User: Which surface of cysteine dioxygenase type I from Pseudonocardiaceae does this minibinder cover?

Target: MAVQTRPAQLRDLVDDYVARRDEWSAHVRFDLTERYFSRLYRDDSVEVWLICWDLGQDTLLHDHGGSVGAFAVASGQLIEDFGDTTQEGLRTRRHRSGDSVAFGPTYLHNLVNVGMEPAISIHAYSEPLTSMNFYCWLPSGIHHLRQVPCDTPEPDTTALEATAARLREAAV

Starting binder: MREEIRKLIDEIYKKIKLNPYQSYRFRQILKEFIRLLRRKKDGEPIRFEFGLKTVDGGWIVFFIELEGGKLTLHIKEVR

Structure prediction before any mutation:
């Protein structure tokens, strides 16, 4: 057994962070142009991030480069479209404050704040991030766009977002 | 404004049954509308129109208008 930090343990970790507001409240910021993010913790096996979502902020559909993870909503609400790289489509769920989920290495998802309040979420990953793959959901299925080396949960995806938009407009 | 947007979203889901892909596409467009609302100046009218292609080759077209502080929604299905 080589895995020291399982998805369920990561879920417990993010739930604990949500309950301990004093450990992250000073990191809370909202940036008008992009999601704000701040690392709360890192060691060799685990990292924890705070992500702040102003109205209308989202991610592209992505995975975590083979890392397992969990996230919890500390404030506000987020809509998640989620699935697995072995599936043809995505499912949808709403996360309200206090909700959390854990996920394995093939999990892919996006998150969006289409609520009318700012949202805050806490994310944990094991191993710490080294890359992400980005995807686009088309009528024909889940389409891989690019693998991006990264050591944060928020690499610059502006060009990939434009590509995804063009692909969606061309699909029939 | 927040309550009006929430009611608009509820109205869409009540009037139109969206499949999972259509729901995903709708949220992509809704986020852009929300971003537009955040950047507009007070009193500035907005007319926002978008369409979603259905699996059977038709369209669902949404018309959202903000004028005089009033938000209206019209939905049209086109075959």
């Amino acid at each position: 057994m080589a895995v020291q930090t399982r998805p369920a343990q990561l879920r417990d970790l993010v739930d604990d962070y949500v309950a301990r507001r004093d450990e992250w409240s000073a990191h809370v910021r909202f940036d008008l142009t992009e999601r704000y993010f701040s690392r709360l913790y890192r060691d060799d096996s685990v990292e924890v991030w705070l992500i702040c979502w102003d109205l209308g902020q989202d991610t592209l559909l992505h995975d975590h480069g083979g890392s397992v993870g969990a996230f919890a909503v500390a404030s506000g609400q987020l809509i998640e479209d989620f699935g697995d790289t072995t599936q043809e489509g995505l499912r949808t769920r709403r996360h309200r404050s206090g909700d959390s989920v854990a996920f394995g290495p093939t999990y892919l998802h996006n998150l969006v704040n289409v609520g009318m309040e700012p949202a805050i979420s806490i994310h944990a990953y094991s191993e710490p991030l080294t890359s992400m793959n980005f995807y686009c959901w088309l009528p024909s299925g889940i389409h891989h766009l690019r693998q991006v080396p990264c050591d944060t949960p928020e690499p610059d995806t502006t060009a990939l977002e434009a590509t995804a938009a063009r692909l969606r407009e061309a699909a029939v | 404004m927040r309550e009006e947007i929430r009611k608009l979203i509820d109205e869409i889901y009540k009037k139109i049954k969206l499949n999972p892909y259509q729901s995903y596409r709708f949220r992509q467009i809704l986020k852009e509308f929300i971003r537009l609302l955040r950047r507009k100046k007070d009193g500035e009218p907005i007319r926002f129109e978008f369409g979603l292609k259905t699996v059977d080759g038709g369209w669902i077209v949404f018309f959202i208008e903000l004028e005089g502080g009033k938000l209206t929604l019209h939905i049209k299905e086109v075959r």

Reply: It covers a patch of strands and loops, mostly with its second helix. The target offers nonpolar surface at Val114, Met116 and Trp137, and negative charge at Asp54, Asp58, Asp81 and Glu117. All structures and binding changes here are computed, with no measurement to confirm them. Each mutant is compared with the parent, the best design so far.

User: What does P20R + G51R do? The binder's Pro20 grazes the target's Leu90 and Trp137, while Gly51 has no stable contact.

Reply: It brings a large predicted gain and becomes the parent. Arg20 hydrogen-bonds to the target's Leu90 backbone, and the binder's Arg38 and Arg39 reach the target's Leu32, though Arg38 loses a backbone hydrogen bond. Arginine's reach may help at 20, but Arg51 could contribute without touching the target.

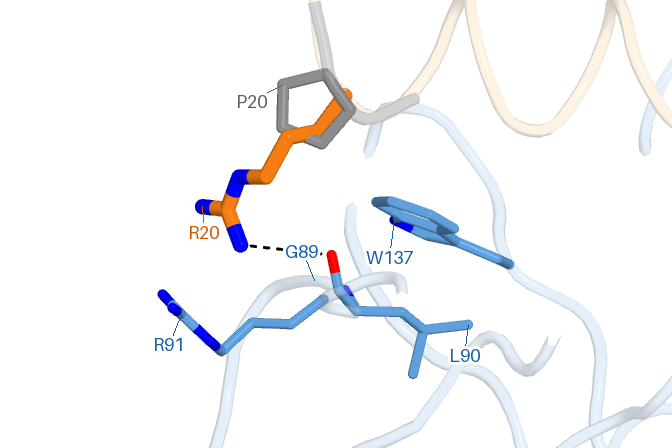
P20R near the target's Leu90 and Trp137, with the old side chain gray, the new one orange and target residues blue. Here and below, any dashes link polar atoms that lie close in one sampled model; some don't hold up in repeat predictions, and the text doesn't count them.

User: And R20V + R39P? These arginines meet the target's Leu90 backbone and Leu32, respectively.

Reply: The mutant ranks far lower. Val20 rests against the target's Trp137 but cannot supply the hydrogen bond, and Pro39 loses Leu32. Proline may also disturb the helix.

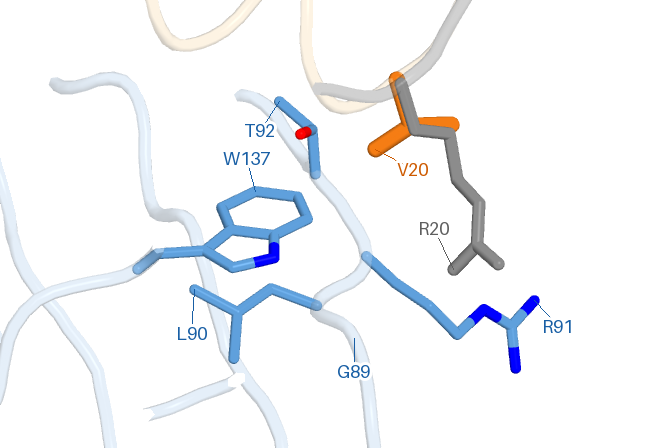
R20V beside the target's Leu90 and Trp137.

User: What about R20M + R39L, replacing the same arginines?

Reply: The predicted loss is again large. Leu39 keeps the contact with the target's Leu32, while Met20 only brushes Leu90 and Trp137. Nonpolar chains apparently cannot replace arginine's charge or hydrogen bonding at one or both positions.

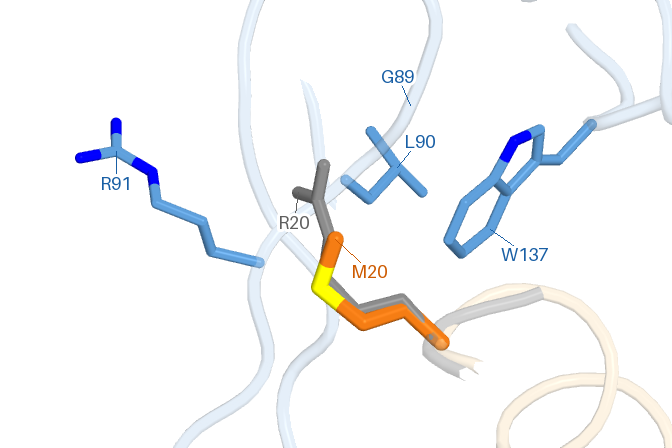
R20M with the target's Leu90 and Trp137.

User: How does Q28I + L30E fare? The binder's Gln28 skims the target's Asp58 and Asn110, and Leu30 lies against Val114.

Reply: It ranks far lower, and its placement on the target is too uncertain to assign contacts. A charge beside nonpolar Val114 could be costly, as could a beta-branched residue in the helix.

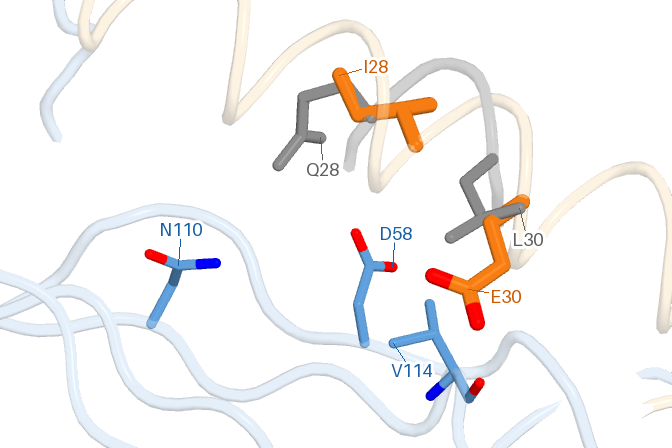
Q28I + L30E overlaid on the parent's pose, near the target's Asp58, Asn110 and Val114.

User: What of Y24R + L30V? The binder's Tyr24 touches the target's Asp81 and Trp137, and Leu30 touches Val114.

Reply: The predicted effect is strongly negative, with no reliable binding arrangement. Removing the aromatic ring beside Trp137 is a plausible cause, though valine's poorer fit to a helix may also matter.

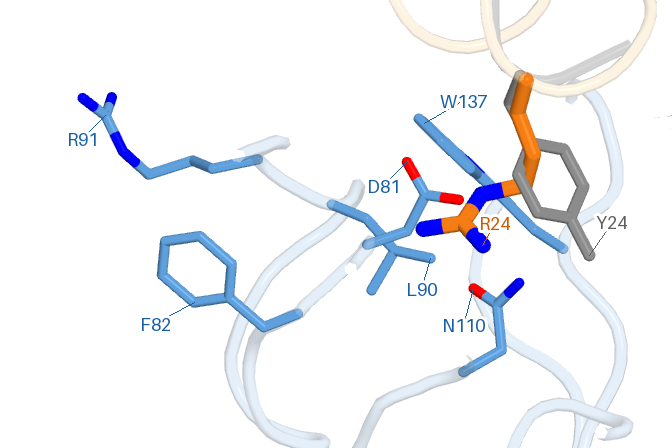
Y24R overlaid on the parent's pose, by the target's Asp81 and Trp137.

User: Next is R6M + L37H. The binder's Arg6 has no lasting contact, and Leu37 just reaches the target's Met116.

Reply: That gives a large predicted loss. Met6 gains contact with Met116, but His37 does not engage the target, and the binder's Ile34 and Arg39 lose Met116 and Leu32, respectively. The more polar histidine may unsettle this end of the helix.

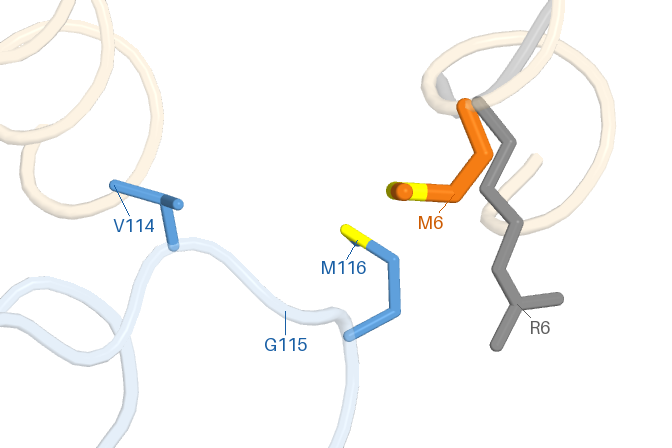
R6M near the target's Val114 and Met116.

User: And I5T + R6Q? The binder's Ile5 sits against the target's Met116, with Arg6 unengaged.

Reply: It ranks about level, so the parent stays. Thr5 still meets Met116, and Gln6 lightly touches the target's Val114 and Gly115. A smaller branched side chain seems sufficient at 5.

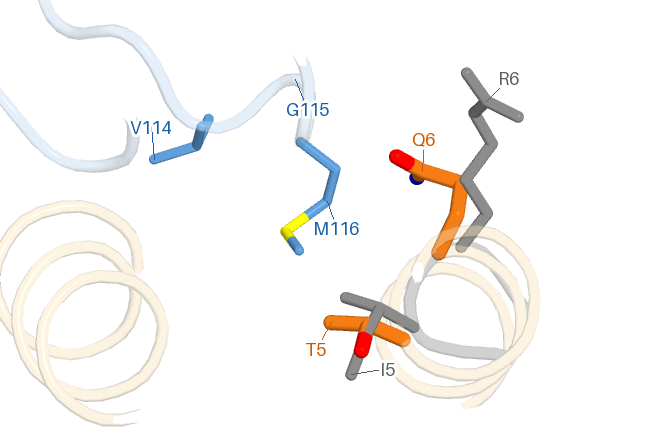
I5T + R6Q beside the target's Val114, Gly115 and Met116.

User: What happens with R2I + L30F? The binder's Arg2 touches the target's Met116 and pairs with Glu117, while Leu30 meets Val114.

Reply: The predicted effect is neutral, and the parent is kept. Ile2 retains Met116 without the salt bridge, Phe30 loses Val114, and the binder's Tyr21 gains a hydrogen bond to the target's Trp137 backbone. The lost contacts may be dispensable, or offset by that bond.

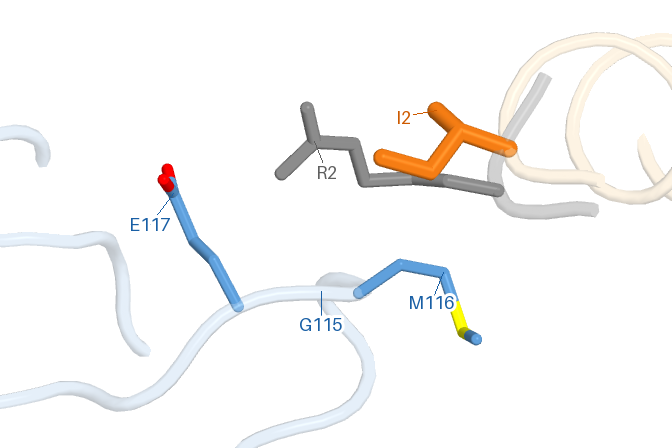
R2I next to the target's Met116 and Glu117.

User: How about I5W + Y21V? The binder's Ile5 contacts the target's Met116, and Tyr21 spans Trp137, Leu138 and Pro139.

Reply: This mutant ranks much lower. Trp5 keeps Met116, but Val21 no longer reaches Leu138. The binder's Leu30, Ile34 and Arg39 also lose contacts, although Arg20 gains Trp137. Bulk at 5 may displace the helix, and valine covers less surface than tyrosine.

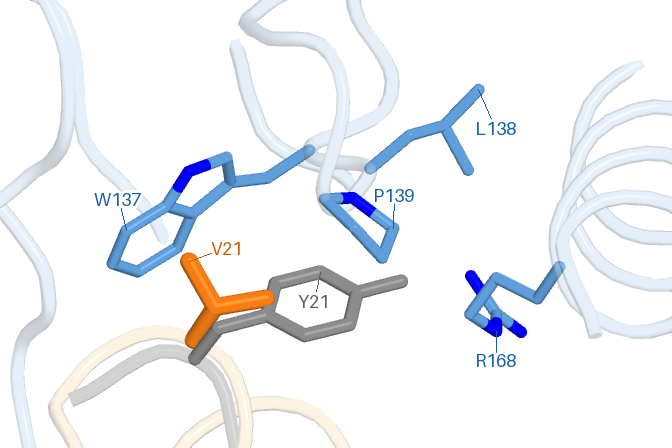
Y21V against the target's Trp137, Leu138 and Pro139.

User: And I5Y + R20W, where the old residues meet the target's Met116 and Leu90 backbone, respectively?

Reply: A large loss is predicted. Tyr5 adds a hydrogen bond to the target's Val114 backbone, while Trp20 contacts Asp81, Leu90, Arg91 and Trp137 and hydrogen-bonds to Thr92. Yet the binder's Tyr24, Ile34 and Arg35 lose contacts with Asp81, Met116 and Gly56, respectively. The large rings may gain local contacts at the expense of overall fit.

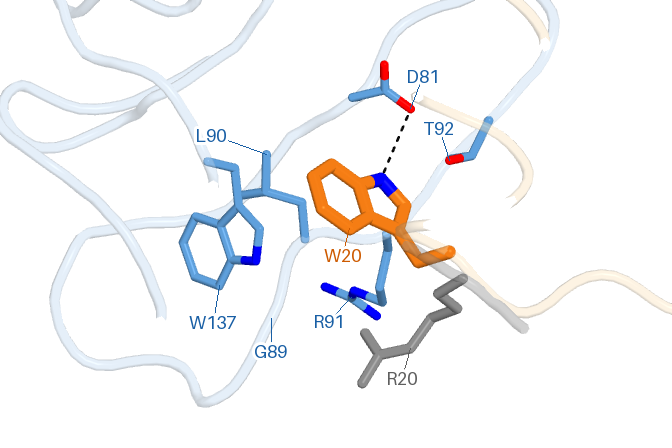
R20W among the target's Asp81, Leu90, Arg91, Thr92 and Trp137.

User: What does I5V + K31A do? The binder's Ile5 touches the target's Met116, while Lys31 touches Gly56 and Val112 and forms a salt bridge with Asp58.

Reply: It ranks higher and becomes the parent. Val5 keeps Met116, and Ala31 retains only Gly56, so the salt bridge is expendable here. Small side chains may let the helices settle more comfortably, though neither substitution can be credited alone.

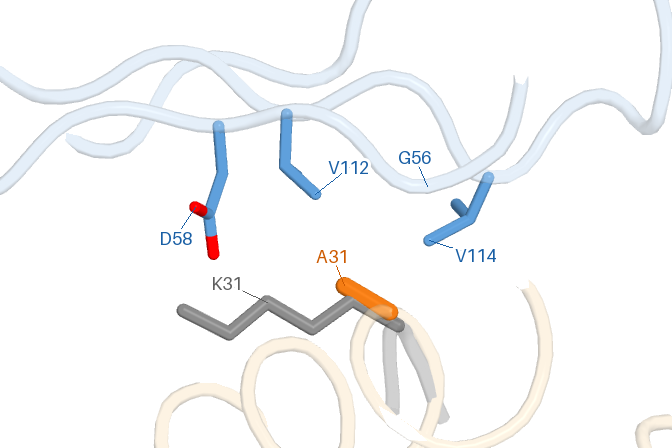
K31A facing the target's Gly56, Asp58 and Val112.

User: What about Q22A + Q28L? Neither glutamine holds a stable target contact in this parent.

Reply: The predicted effect is positive, and both are carried forward. Leu28 lies against the target's Arg168, and the binder's Arg25 gains a salt bridge with Glu169. Leucine may suit the hydrocarbon part of Arg168, while Ala22, still out of contact, could stabilize the helix.

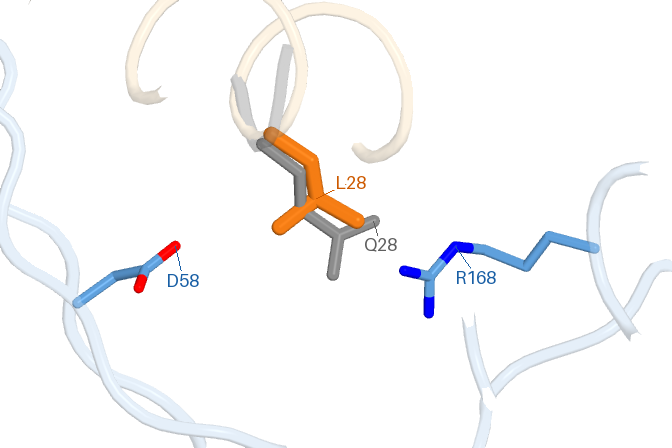
Q28L near the target's Asp58 and Arg168.

User: And F33L + K76E? Neither binder residue engages the target.

Reply: The mutant ranks far lower. The new residues make no lasting contact either, but the binder's Arg25 loses its salt bridge with the target's Glu169. An indirect effect on the binder's fold or charge is possible.

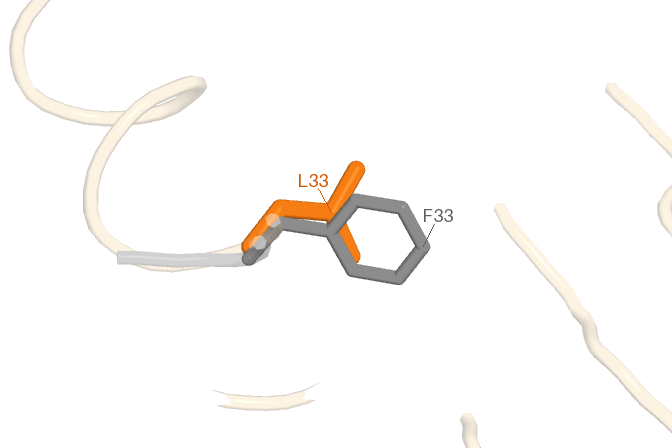
F33L, with no target residue near enough to draw.

User: How does D10E + P45I do? The binder's Asp10, in the first helix, and Pro45, in a loop, are both off the interface.

Reply: There is a predicted loss. Both replacements stay off the interface, so contacts do not explain it. Removing proline might loosen the loop.

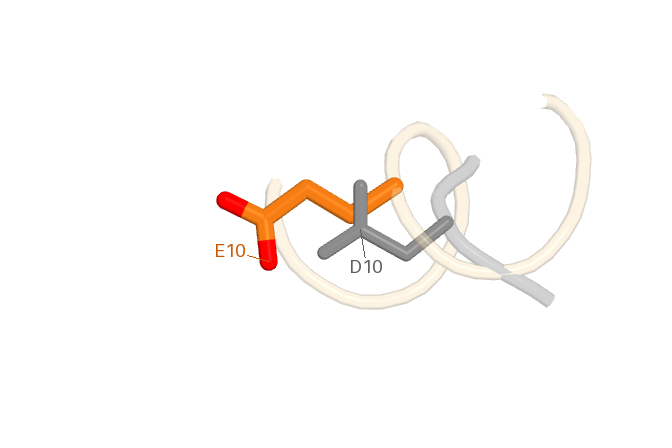
D10E, with no target residue within drawing range.

User: What of K14R + K53A? Neither lysine has a persistent target contact.

Reply: The ranking is essentially unchanged, and the parent stands. Neither replacement engages the target, which probably explains the tolerance.

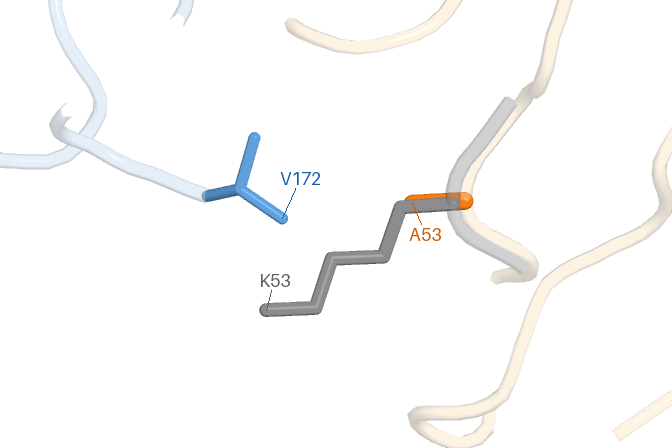
K53A with the target's Val172.

User: And Y24H + R25W? The binder's Tyr24 meets the target's Asp81 and Trp137, while Arg25 lies against like-charged Arg168 and pairs with Glu169.

Reply: The predicted effect is strongly negative. His24 keeps its neighbors, adds Leu90 and hydrogen-bonds to Asp81. Trp25 touches Arg168 but cannot form the salt bridge. The binder also loses Tyr21's backbone hydrogen bond and the contacts of Leu28 and Arg39. These losses may outweigh any relief of charge repulsion.

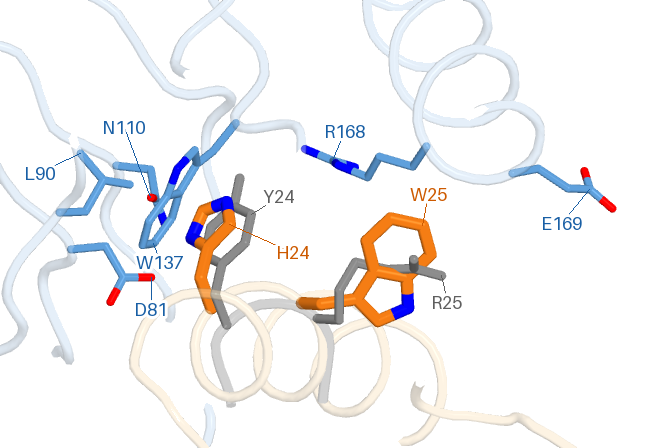
Y24H + R25W among the target's Asp81, Trp137, Arg168 and Glu169.

User: What happens with K7R + H74R, at two binder positions without target contacts?

Reply: No real change is predicted, so the parent remains. Both arginines stay clear of the target, where their charge seems to add little.

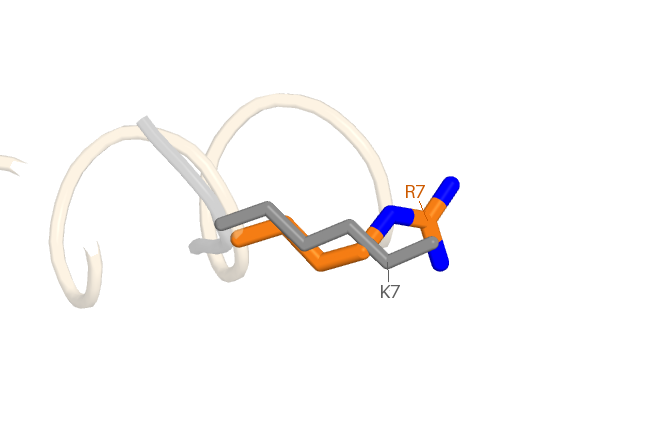
K7R, with no target residue close enough to show.

User: How about A31W + R35F? The binder's Ala31 touches the target's Gly56, while Arg35 hydrogen-bonds to that glycine's backbone and pairs with Asp58.

Reply: It ranks far lower, and the prediction cannot place it reliably. Tryptophan may crowd the loop, and phenylalanine can make neither of arginine's polar interactions.

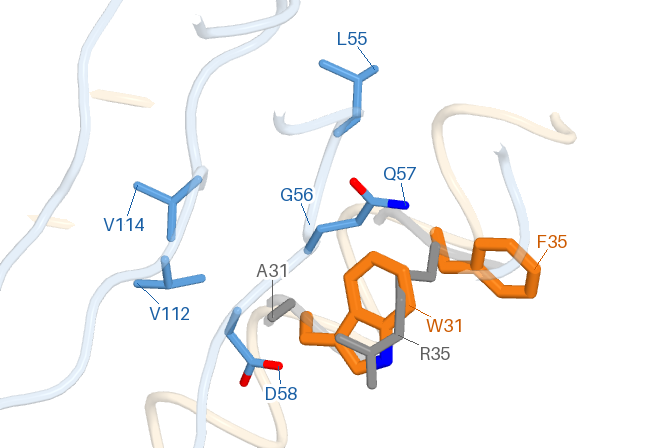
A31W + R35F overlaid on the parent's pose, by the target's Gly56 and Asp58.

User: Which design comes out best, and what does this target want?

Reply: The best carries I5V + P20R + Q22A + Q28L + K31A + G51R. It ranks far higher than the start, with a confidently predicted interface.

Final binder: MREEVRKLIDEIYKKIKLNRYASYRFRLILAEFIRLLRRKKDGEPIRFEFRLKTVDGGWIVFFIELEGGKLTLHIKEVR

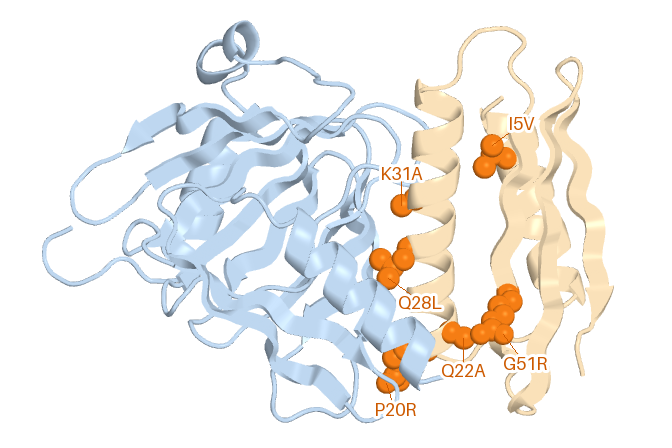
The final complex, with the target pale blue, the binder pale orange and side chains that differ from the start as orange spheres.

The predictions favor a second helix rich in arginine. The binder's Arg25, Arg27, Arg35 and Arg38 pair with the target's Glu169, Asp81, Asp58 and Asp54, respectively, and Arg39 hydrogen-bonds to the Leu32 backbone. Arginine is also favored at 20, although in the final model it rests on the target's Trp137 instead of bonding to Leu90.

They also favor tyrosines at binder positions 21 and 24 around the target's Trp137, leucine at 28 against Arg168, isoleucine at 34 by Val114 and Met116, and small residues at 5 and 31. Mutants with large rings at 5, 20, 25, 31 or 35, proline at 39, histidine at 37, or glutamate or valine at 30 all rank far lower, and changes off the interface can also be costly. Because every substitution comes with a partner, these preferences are inferences from pairs.